Side-chain substitutions in a minibinder directed at a DUF2283 protein

The target is a DUF2283 domain-containing protein from Microbacterium. Its binding site is formed by β-strands and adjoining loops, where hydrophobic side chains lie among several acidic ones.

Target sequence: MGDLTYDPEVDAAYATIGRPIRPGEAARQVSVALPEGISGELLLDFDRDGHLLGVEILGASGLLRPEDVRGQ

Starting 77-residue minibinder: SLSEKEKEEALEKLIEEIRKHIDRAGSLAIYQFLKAAPEDAEALLKVVEERLKRASEEEIYDVQRTKNILEFKIKNR

Folding the sequences together gives this model.
């Protein structure tokens, strides 16, 4: 099962697919267009084989429900 | 404001920090840079954009990530 971590100092979160990402595994990153009226940024990380490793979430407090960033 | 050499050195440090940490340390380093040298933000973005054009397969992720985070922070400052 993947994990969600949140850093309140910079308001960024990271959601992994399954296991933690190892150094050097992330090979490509792309920003995804968000619907009108939604602020923040989603960055998708892929390995060299095109597998999705995780999602970097910028402006996370505006994109995630409060209960999901507090861990309860 | 920073000289051209100092901007390149700052970018190298930001990329290095981003390479070390997927979720946090690179974003913090960009935040701290923008707080300390706000007048140089757009110039640093241009430097990272130029670096991305020449990035090797080994570094392209780290450079792309630096650019994406920097752009976001500039847009939302």
């Amino acid at each position: 099962m993947g994990d969600l971590t949140y850093d309140p100092e910079v308001d960024a979160a990271y959601a992994t697919i399954g296991r933690p990402i190892r150094p050097g595994e992330a090979a490509r990153q792309v920003s995804v267009a968000l619907p009108e009226g939604i602020s923040g940024e989603l960055l998708l990380d892929f390995d060299r084989d095109g597998h999705l490793l995780g999602v970097e979430i910028l402006g996370a407090s505006g994109l995630l429900r409060p209960e999901d960033v507090r861990g309860q | 404001s920073l000289s051209e050499k100092e901007k390149e050195e700052a970018l190298e440090k930001l990329i290095e920090e981003i390479r070390k940490h997927i979720d946090r340390a690179g974003s913090l380093a960009i935040y701290q840079f923008l707080k300390a040298a706000p007048e140089d933000a757009e110039a640093l973005l241009k430097v990272v954009e130029e670096r991305l054009k020449r990035a090797s397969e080994e570094e392209i992720y780290d450079v792309q990530r630096t650019k994406n985070i920097l752009e976001f922070k500039i847009k939302n400052r």

All structures and binding effects described here are predictions, obtained by evaluating modelled interfaces rather than by experiment.

The starting binder presents mainly its second and fourth helices. On helix 2, R24 forms salt bridges with target D7 and E9, while S27 and L28 rest against target V10. Along helix 4, Y61 hydrogen-bonds to target D45, R65 pairs with target E56, N68 hydrogen-bonds to target Q29, and F72 covers target G40, E41, L58 and G59.

The first mutant, S27T/Y31L/I69L, is predicted to be strongly deleterious. In the starting design, binder S27 lies against target V10, Y31 grazes the same valine, and I69 just reaches target L43, E56 and L58. The mutant cannot be placed reliably on the target, so its contacts offer no explanation.

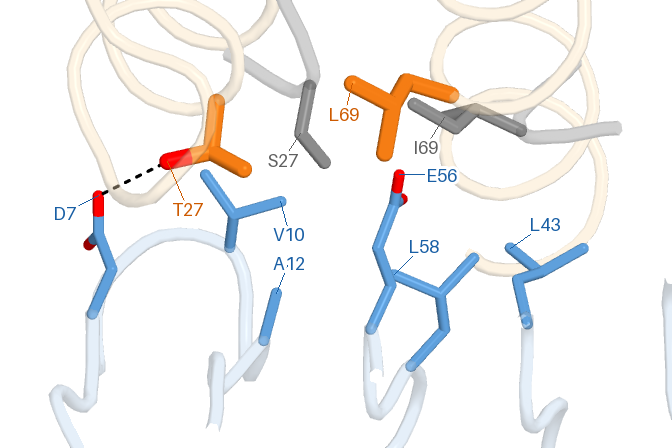
Binder substitutions S27T and I69L near target V10, L43, E56 and L58, with old side chains in gray, new ones in orange and target residues in blue. The close-ups each come from a single predicted structure, whose polar contacts are dashed; the text goes by what most predictions agree on, which may be fewer bonds.

With I69K alone, the modelled interaction gets weaker. The lysine forms a salt bridge with target D7 and lies against target V10 and A12, and the binder shifts. Binder Q32 and K35 now reach target E9, but S27 and L28 leave target V10. The added polar contacts apparently do not repay the rearrangement.

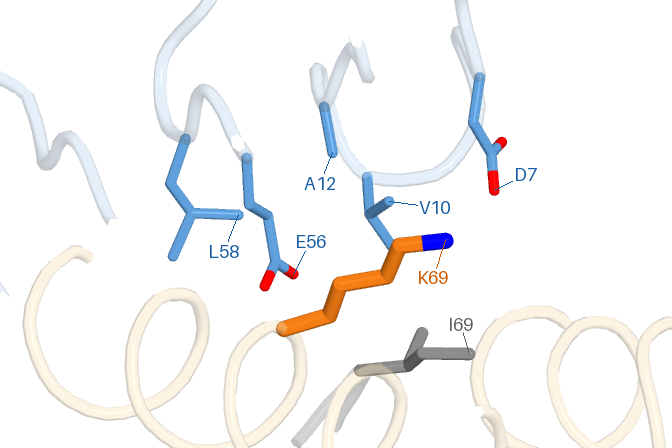
I69K with target D7, V10, A12, E56 and L58, the old binder superposed on the new pose.

L28H/R65K/I69L is disfavored by the calculation. It alters binder L28, which sits against target E9 and V10, and R65, the partner of target E56. No dependable binding mode emerges, and although I69L recurs from the first mutant, the loss cannot be assigned to it.

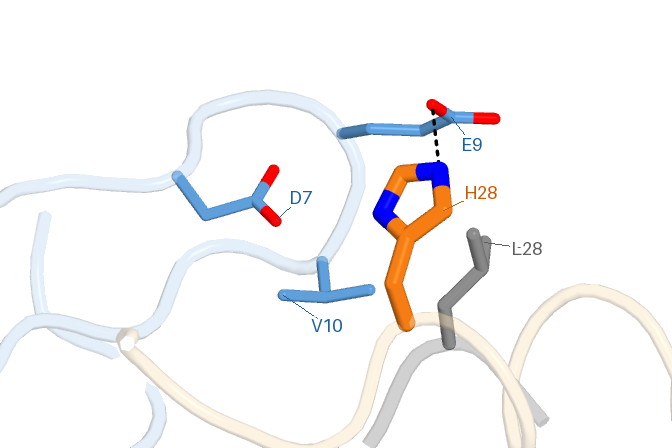
L28H beside target D7, E9 and V10.

The combination R24I/L28R/R65K is predicted to be beneficial and becomes the best design so far. Binder position 24 gives up its salt bridges, and the isoleucine settles on target D7, A12, A13 and Y14. One helical turn along, binder R28 takes over the pairing with target D7 while still touching target V10, and K65 keeps the bridge to target E56. Binder S27 trades target V10 for a hydrogen bond to target E56, and Y31 and K35 engage target E9. A plausible reading is that a hydrophobic side chain suits the small strand alanines while the charge is supplied from nearby, although no substitution is tested alone.

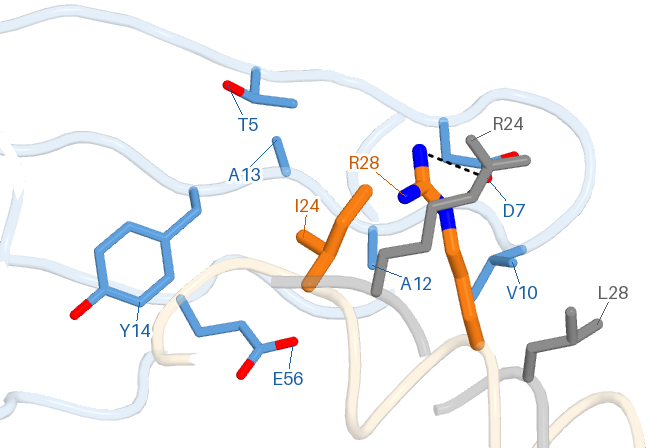
R24I and L28R with target D7, V10, A12, A13 and Y14.

On this new background, I69K is predicted to be severely damaging. The isoleucine lies at the fringe of target L43, E56 and L58, and with lysine the complex has no well-defined arrangement. Together with the earlier I69K mutant, this suggests that a charge is poorly accommodated beside the target's leucines, despite the neighbouring glutamate.

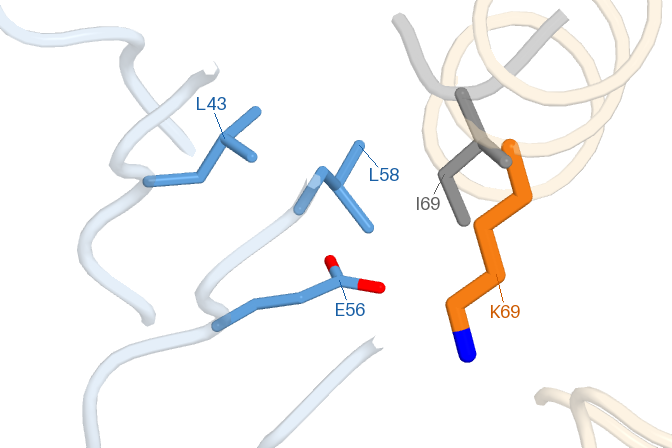
I69K near target L43, E56 and L58.

For D23N/R28V/F72L, the modelled interaction gets much weaker. Beforehand, binder D23 touches target Y14, binder R28 pairs with target D7, and F72 covers the patch around target G40 and G59. The mutant's placement is uncertain, but valine cannot form a salt bridge and leucine lacks a flat ring, so either loss could contribute.

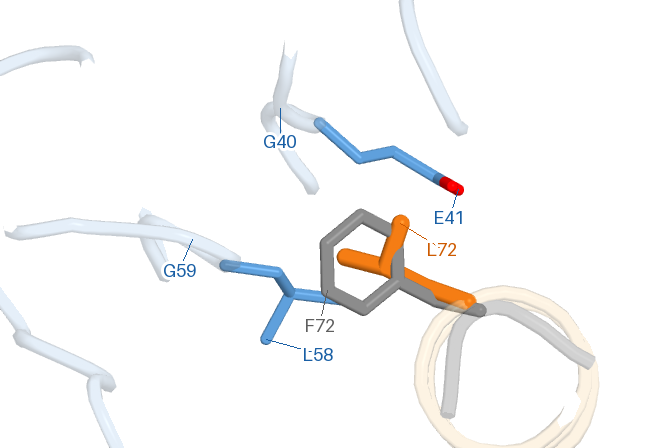
F72L with target G40, E41, L58 and G59, the mutant superposed on the earlier design's pose.

Y61W/N68Y/K73Y, a set of aromatic substitutions in helix 4, is predicted to be deleterious. Binder W61 retains the tyrosine's contacts with target A26 to Q29 and D45, and Y73 keeps the hydrogen bond to the backbone of target V10 while adding packing there. Binder Y68 spreads over target Q29, S31 and L43 but loses the asparagine's hydrogen bond to Q29. That bond may matter, and the extra aromatic surface brings no net computed gain.

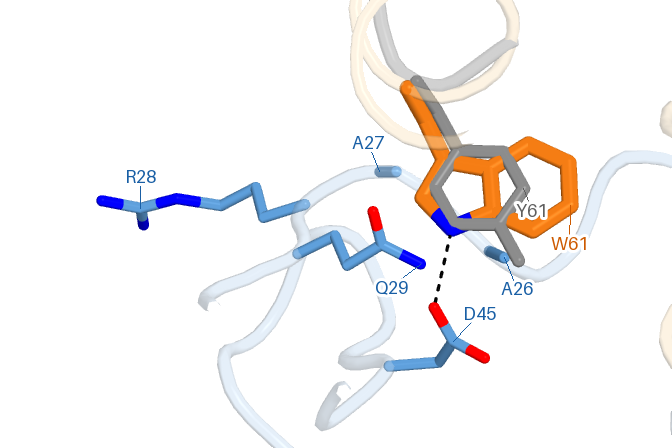
Y61W against target A26, A27, R28, Q29 and D45.

I24Y/S27R/N68D is heavily disfavored by the calculation. Binder Y24 touches target T5 and D7 but no longer A12, A13 or Y14, as though the ring were too large for the isoleucine's place. Binder R27 forms a salt bridge with target E56, whereas D68 loses the hydrogen bond to target Q29 and brings negative charge toward an acidic surface. The bond from binder Y31 to target E9 also disappears.

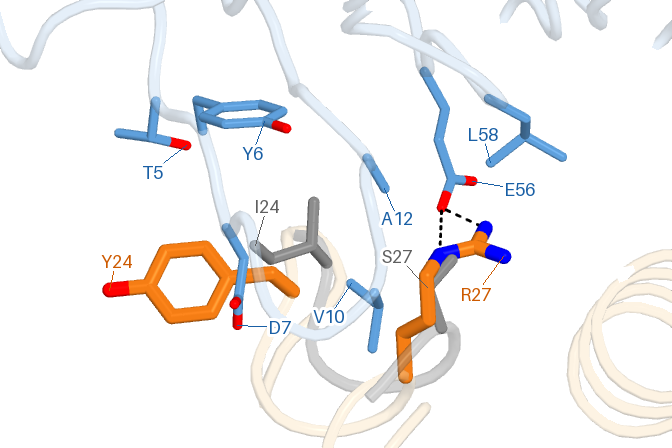
I24Y and S27R with target T5, D7, V10, A12, E56 and L58.

The mutant K20M/R28Y/F72L is predicted to be highly damaging. Binder K20 only brushes target P23, but the other substitutions remove the arginine paired with target D7 and the ring lying on target G40 and G59. No trustworthy complex is obtained. The parallel with D23N/R28V/F72L implicates binder positions 28 and 72 without separating them.

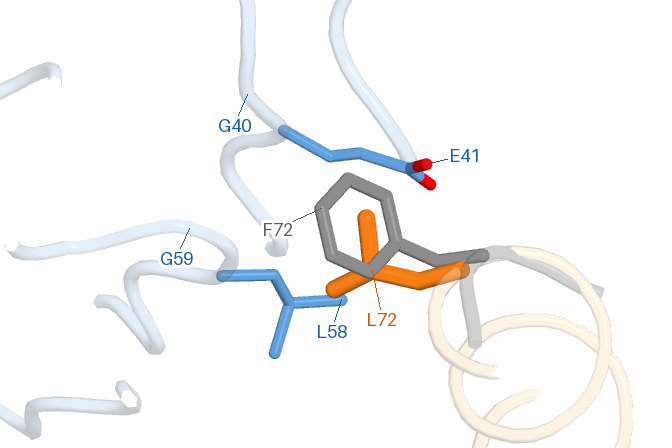
F72L near target G40, E41, L58 and G59, with the mutant overlaid on the earlier design's pose.

With I22P, in the loop before helix 2, the modelled interaction gets much stronger, and the substitution is carried forward. Proline keeps the isoleucine's contact with target I21 and adds target A26. Binder R19 gains a backbone-to-backbone hydrogen bond with target G24, although binder I24 loses contact with target Y14. Because proline restricts backbone rotation, it probably holds the binder loop in a shape that complements the target loop opposite.

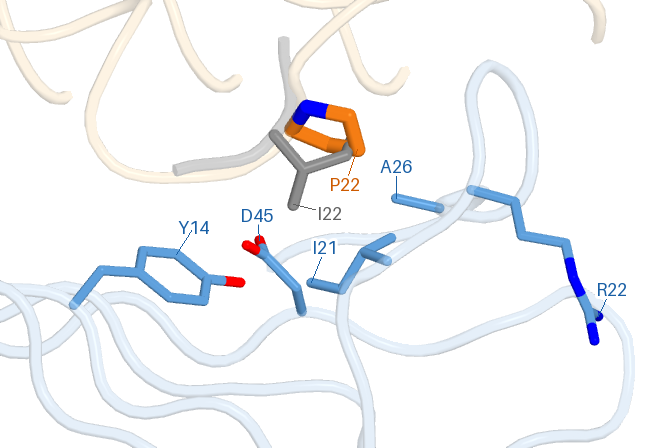
I22P among target Y14, I21, R22, A26 and D45.

Against the proline-containing design, K20E/Y31F/I69K is predicted to be strongly deleterious. Lacking a hydroxyl, binder F31 loses the hydrogen bond to target E9, and it also leaves target V10. Binder K69 pairs with target E56, yet lysine here again accompanies a predicted loss. Binder E20 remains peripheral, but the hydrogen bond from R19 to target G24 and the packing of P22 against target A26 both vanish.

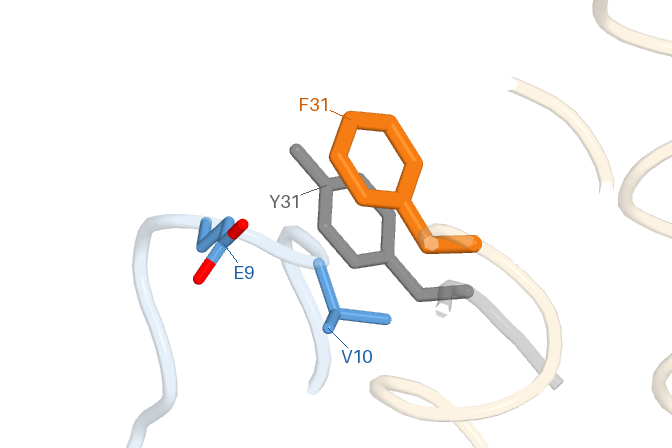
Y31F beside target E9 and V10.

For K20E/S27T/L70I, the modelled interaction becomes far weaker. The substituted residues themselves explain little: binder T27 preserves the serine's hydrogen bond to target E56, position 70 has no persistent target contact, and position 20 stays marginal. However, binder R19 and P22 again lose target G24 and A26, respectively, and Y31 loses its hydrogen bond to target E9. The shared K20E may disturb the loop indirectly.

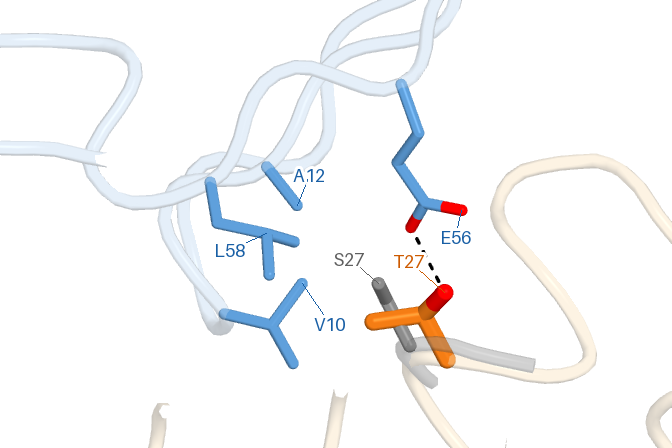
S27T with target V10, A12, E56 and L58.

K20E/S27T/Y31L is sharply disfavored by the calculation. Binder L31 keeps contact with target V10 but not E9, while T27 both hydrogen-bonds to target E56 and packs against it. The contacts with target G24 and A26 that arrived with the proline are lost once more. Their loss in every K20E mutant points to the charge reversal, perhaps unwelcome near an acidic target, though it is never tested alone.

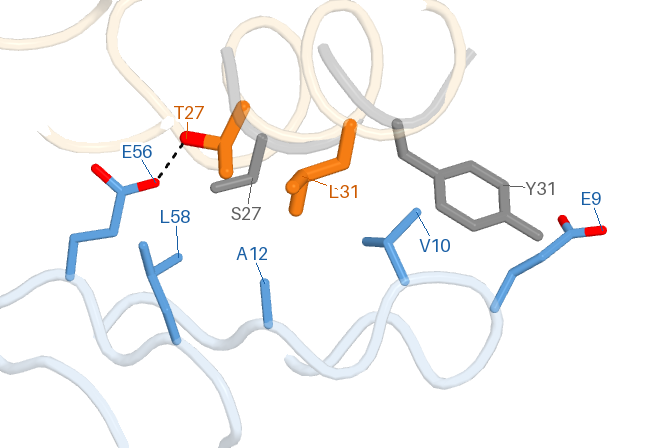
S27T and Y31L near target E9, V10, A12, E56 and L58.

P22F/E57K/I60Y is predicted to be very damaging. Binder F22 adds target Y14 and D45 to the proline's contacts, but the backbone hydrogen bond between binder R19 and target G24 is lost, as is a salt bridge from K65 to target D45. Neither K57 nor Y60 of the binder contacts the target consistently. Their effects cannot be excluded, but loop shape seems to matter more than side-chain size at position 22.

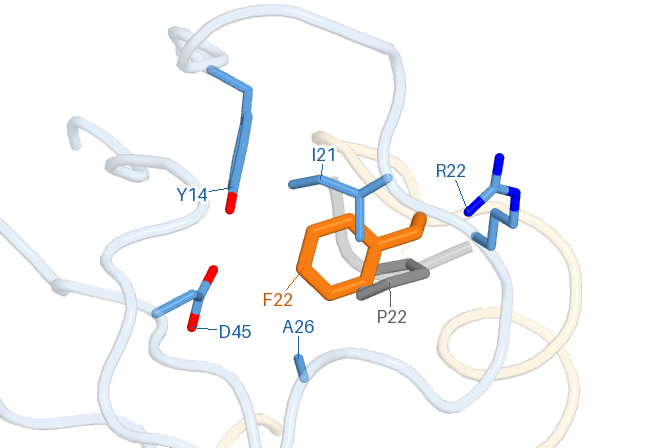
P22F among target Y14, I21, R22, A26 and D45.

S27T/R28H/D62Q is predicted to be advantageous and becomes the best design so far. Binder T27 keeps the hydrogen bond to target E56 and adds packing against it. Binder H28 replaces the salt bridge to target D7 with a hydrogen bond and stays on target V10, while Q62 makes no lasting contact. Binder I24 regains target Y14, although Y31 loses its hydrogen bond to target E9 and K65 its bridge to target D45. Helix 2 may fit more closely, but the credit belongs to the set. Both T27 and H28 occur in earlier disfavored mutants, which shows how little a combined result says about each member.

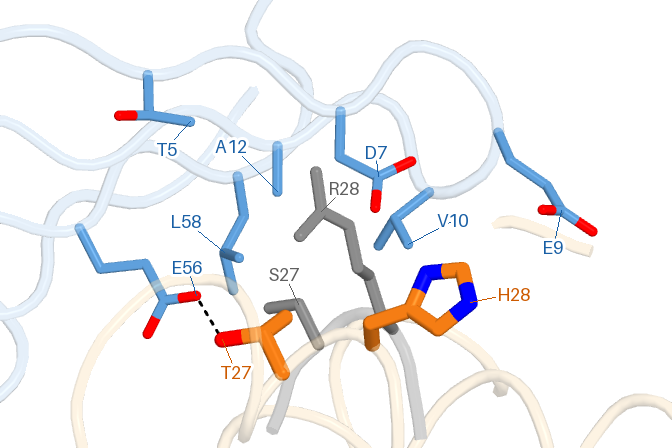
R28H and S27T with target D7, E9, V10, A12 and E56.

With I24K/E58G/F72Y, the modelled interaction gets much weaker. Binder K24 keeps none of the isoleucine's packing on target T5, D7 and A12 to Y14, and G58 loses the glutamate's salt bridge with target R48. Binder Y72 gains a hydrogen bond to the backbone of target G59, while K73 loses its bond to that of target V10. The vacated strand surface and the missing salt bridge are both plausible causes.

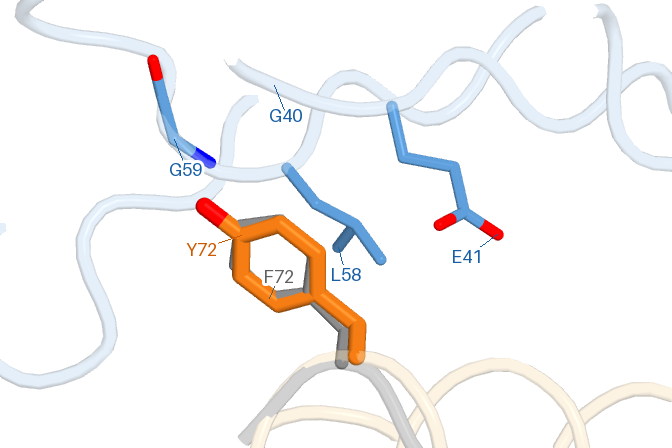
F72Y against target G40, E41, L58 and G59.

The best design overall carries I22P/R24I/S27T/L28H/D62Q/R65K relative to the start. It is strongly favored over the starting design by the calculation, and its interface is modelled with confidence.

Final sequence: SLSEKEKEEALEKLIEEIRKHPDIAGTHAIYQFLKAAPEDAEALLKVVEERLKRASEEEIYQVQKTKNILEFKIKNR

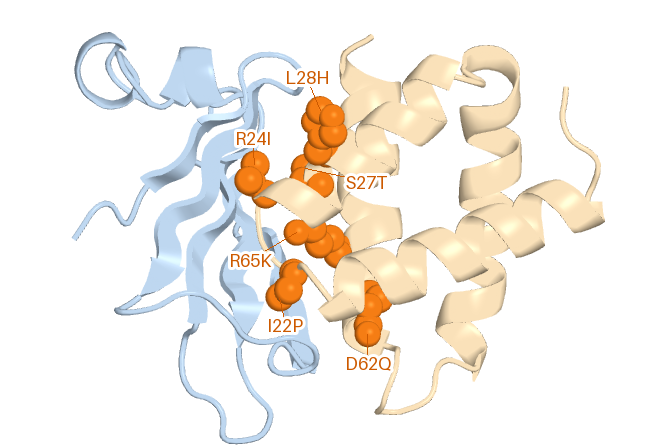
The whole final complex, with the target in pale blue, the binder in pale orange and side chains that differ from the start as orange spheres.

The predictions favor a binder with proline at position 22, which appears to let the backbone of R19 meet target G24, and a branched hydrophobic residue such as isoleucine at 24, lying across target A12 to Y14. Further along helix 2, they favor a small hydroxyl-bearing residue at 27 for target E56 and histidine or arginine at 28 for target D7, with Y31 and K35 meeting the loop around target E9. On helix 4, the favored designs retain Y61 for target D45, a basic residue at 65 for target E56, N68 for target Q29, isoleucine at 69 beside target L58, F72 over target G40 and G59, and K73 for the backbone of target V10. Binder E58 adds a salt bridge to target R48.

The calculations argue most directly against lysine at binder position 69. On the evidence of combined substitutions only, they also disfavor glutamate at 20, phenylalanine at 22, tyrosine or lysine at 24, valine or tyrosine at 28, and replacement of Y31, N68 or F72. Although the site is acidic, an extra salt bridge or a larger ring is not expected to help when it displaces the packing and backbone contacts already in place.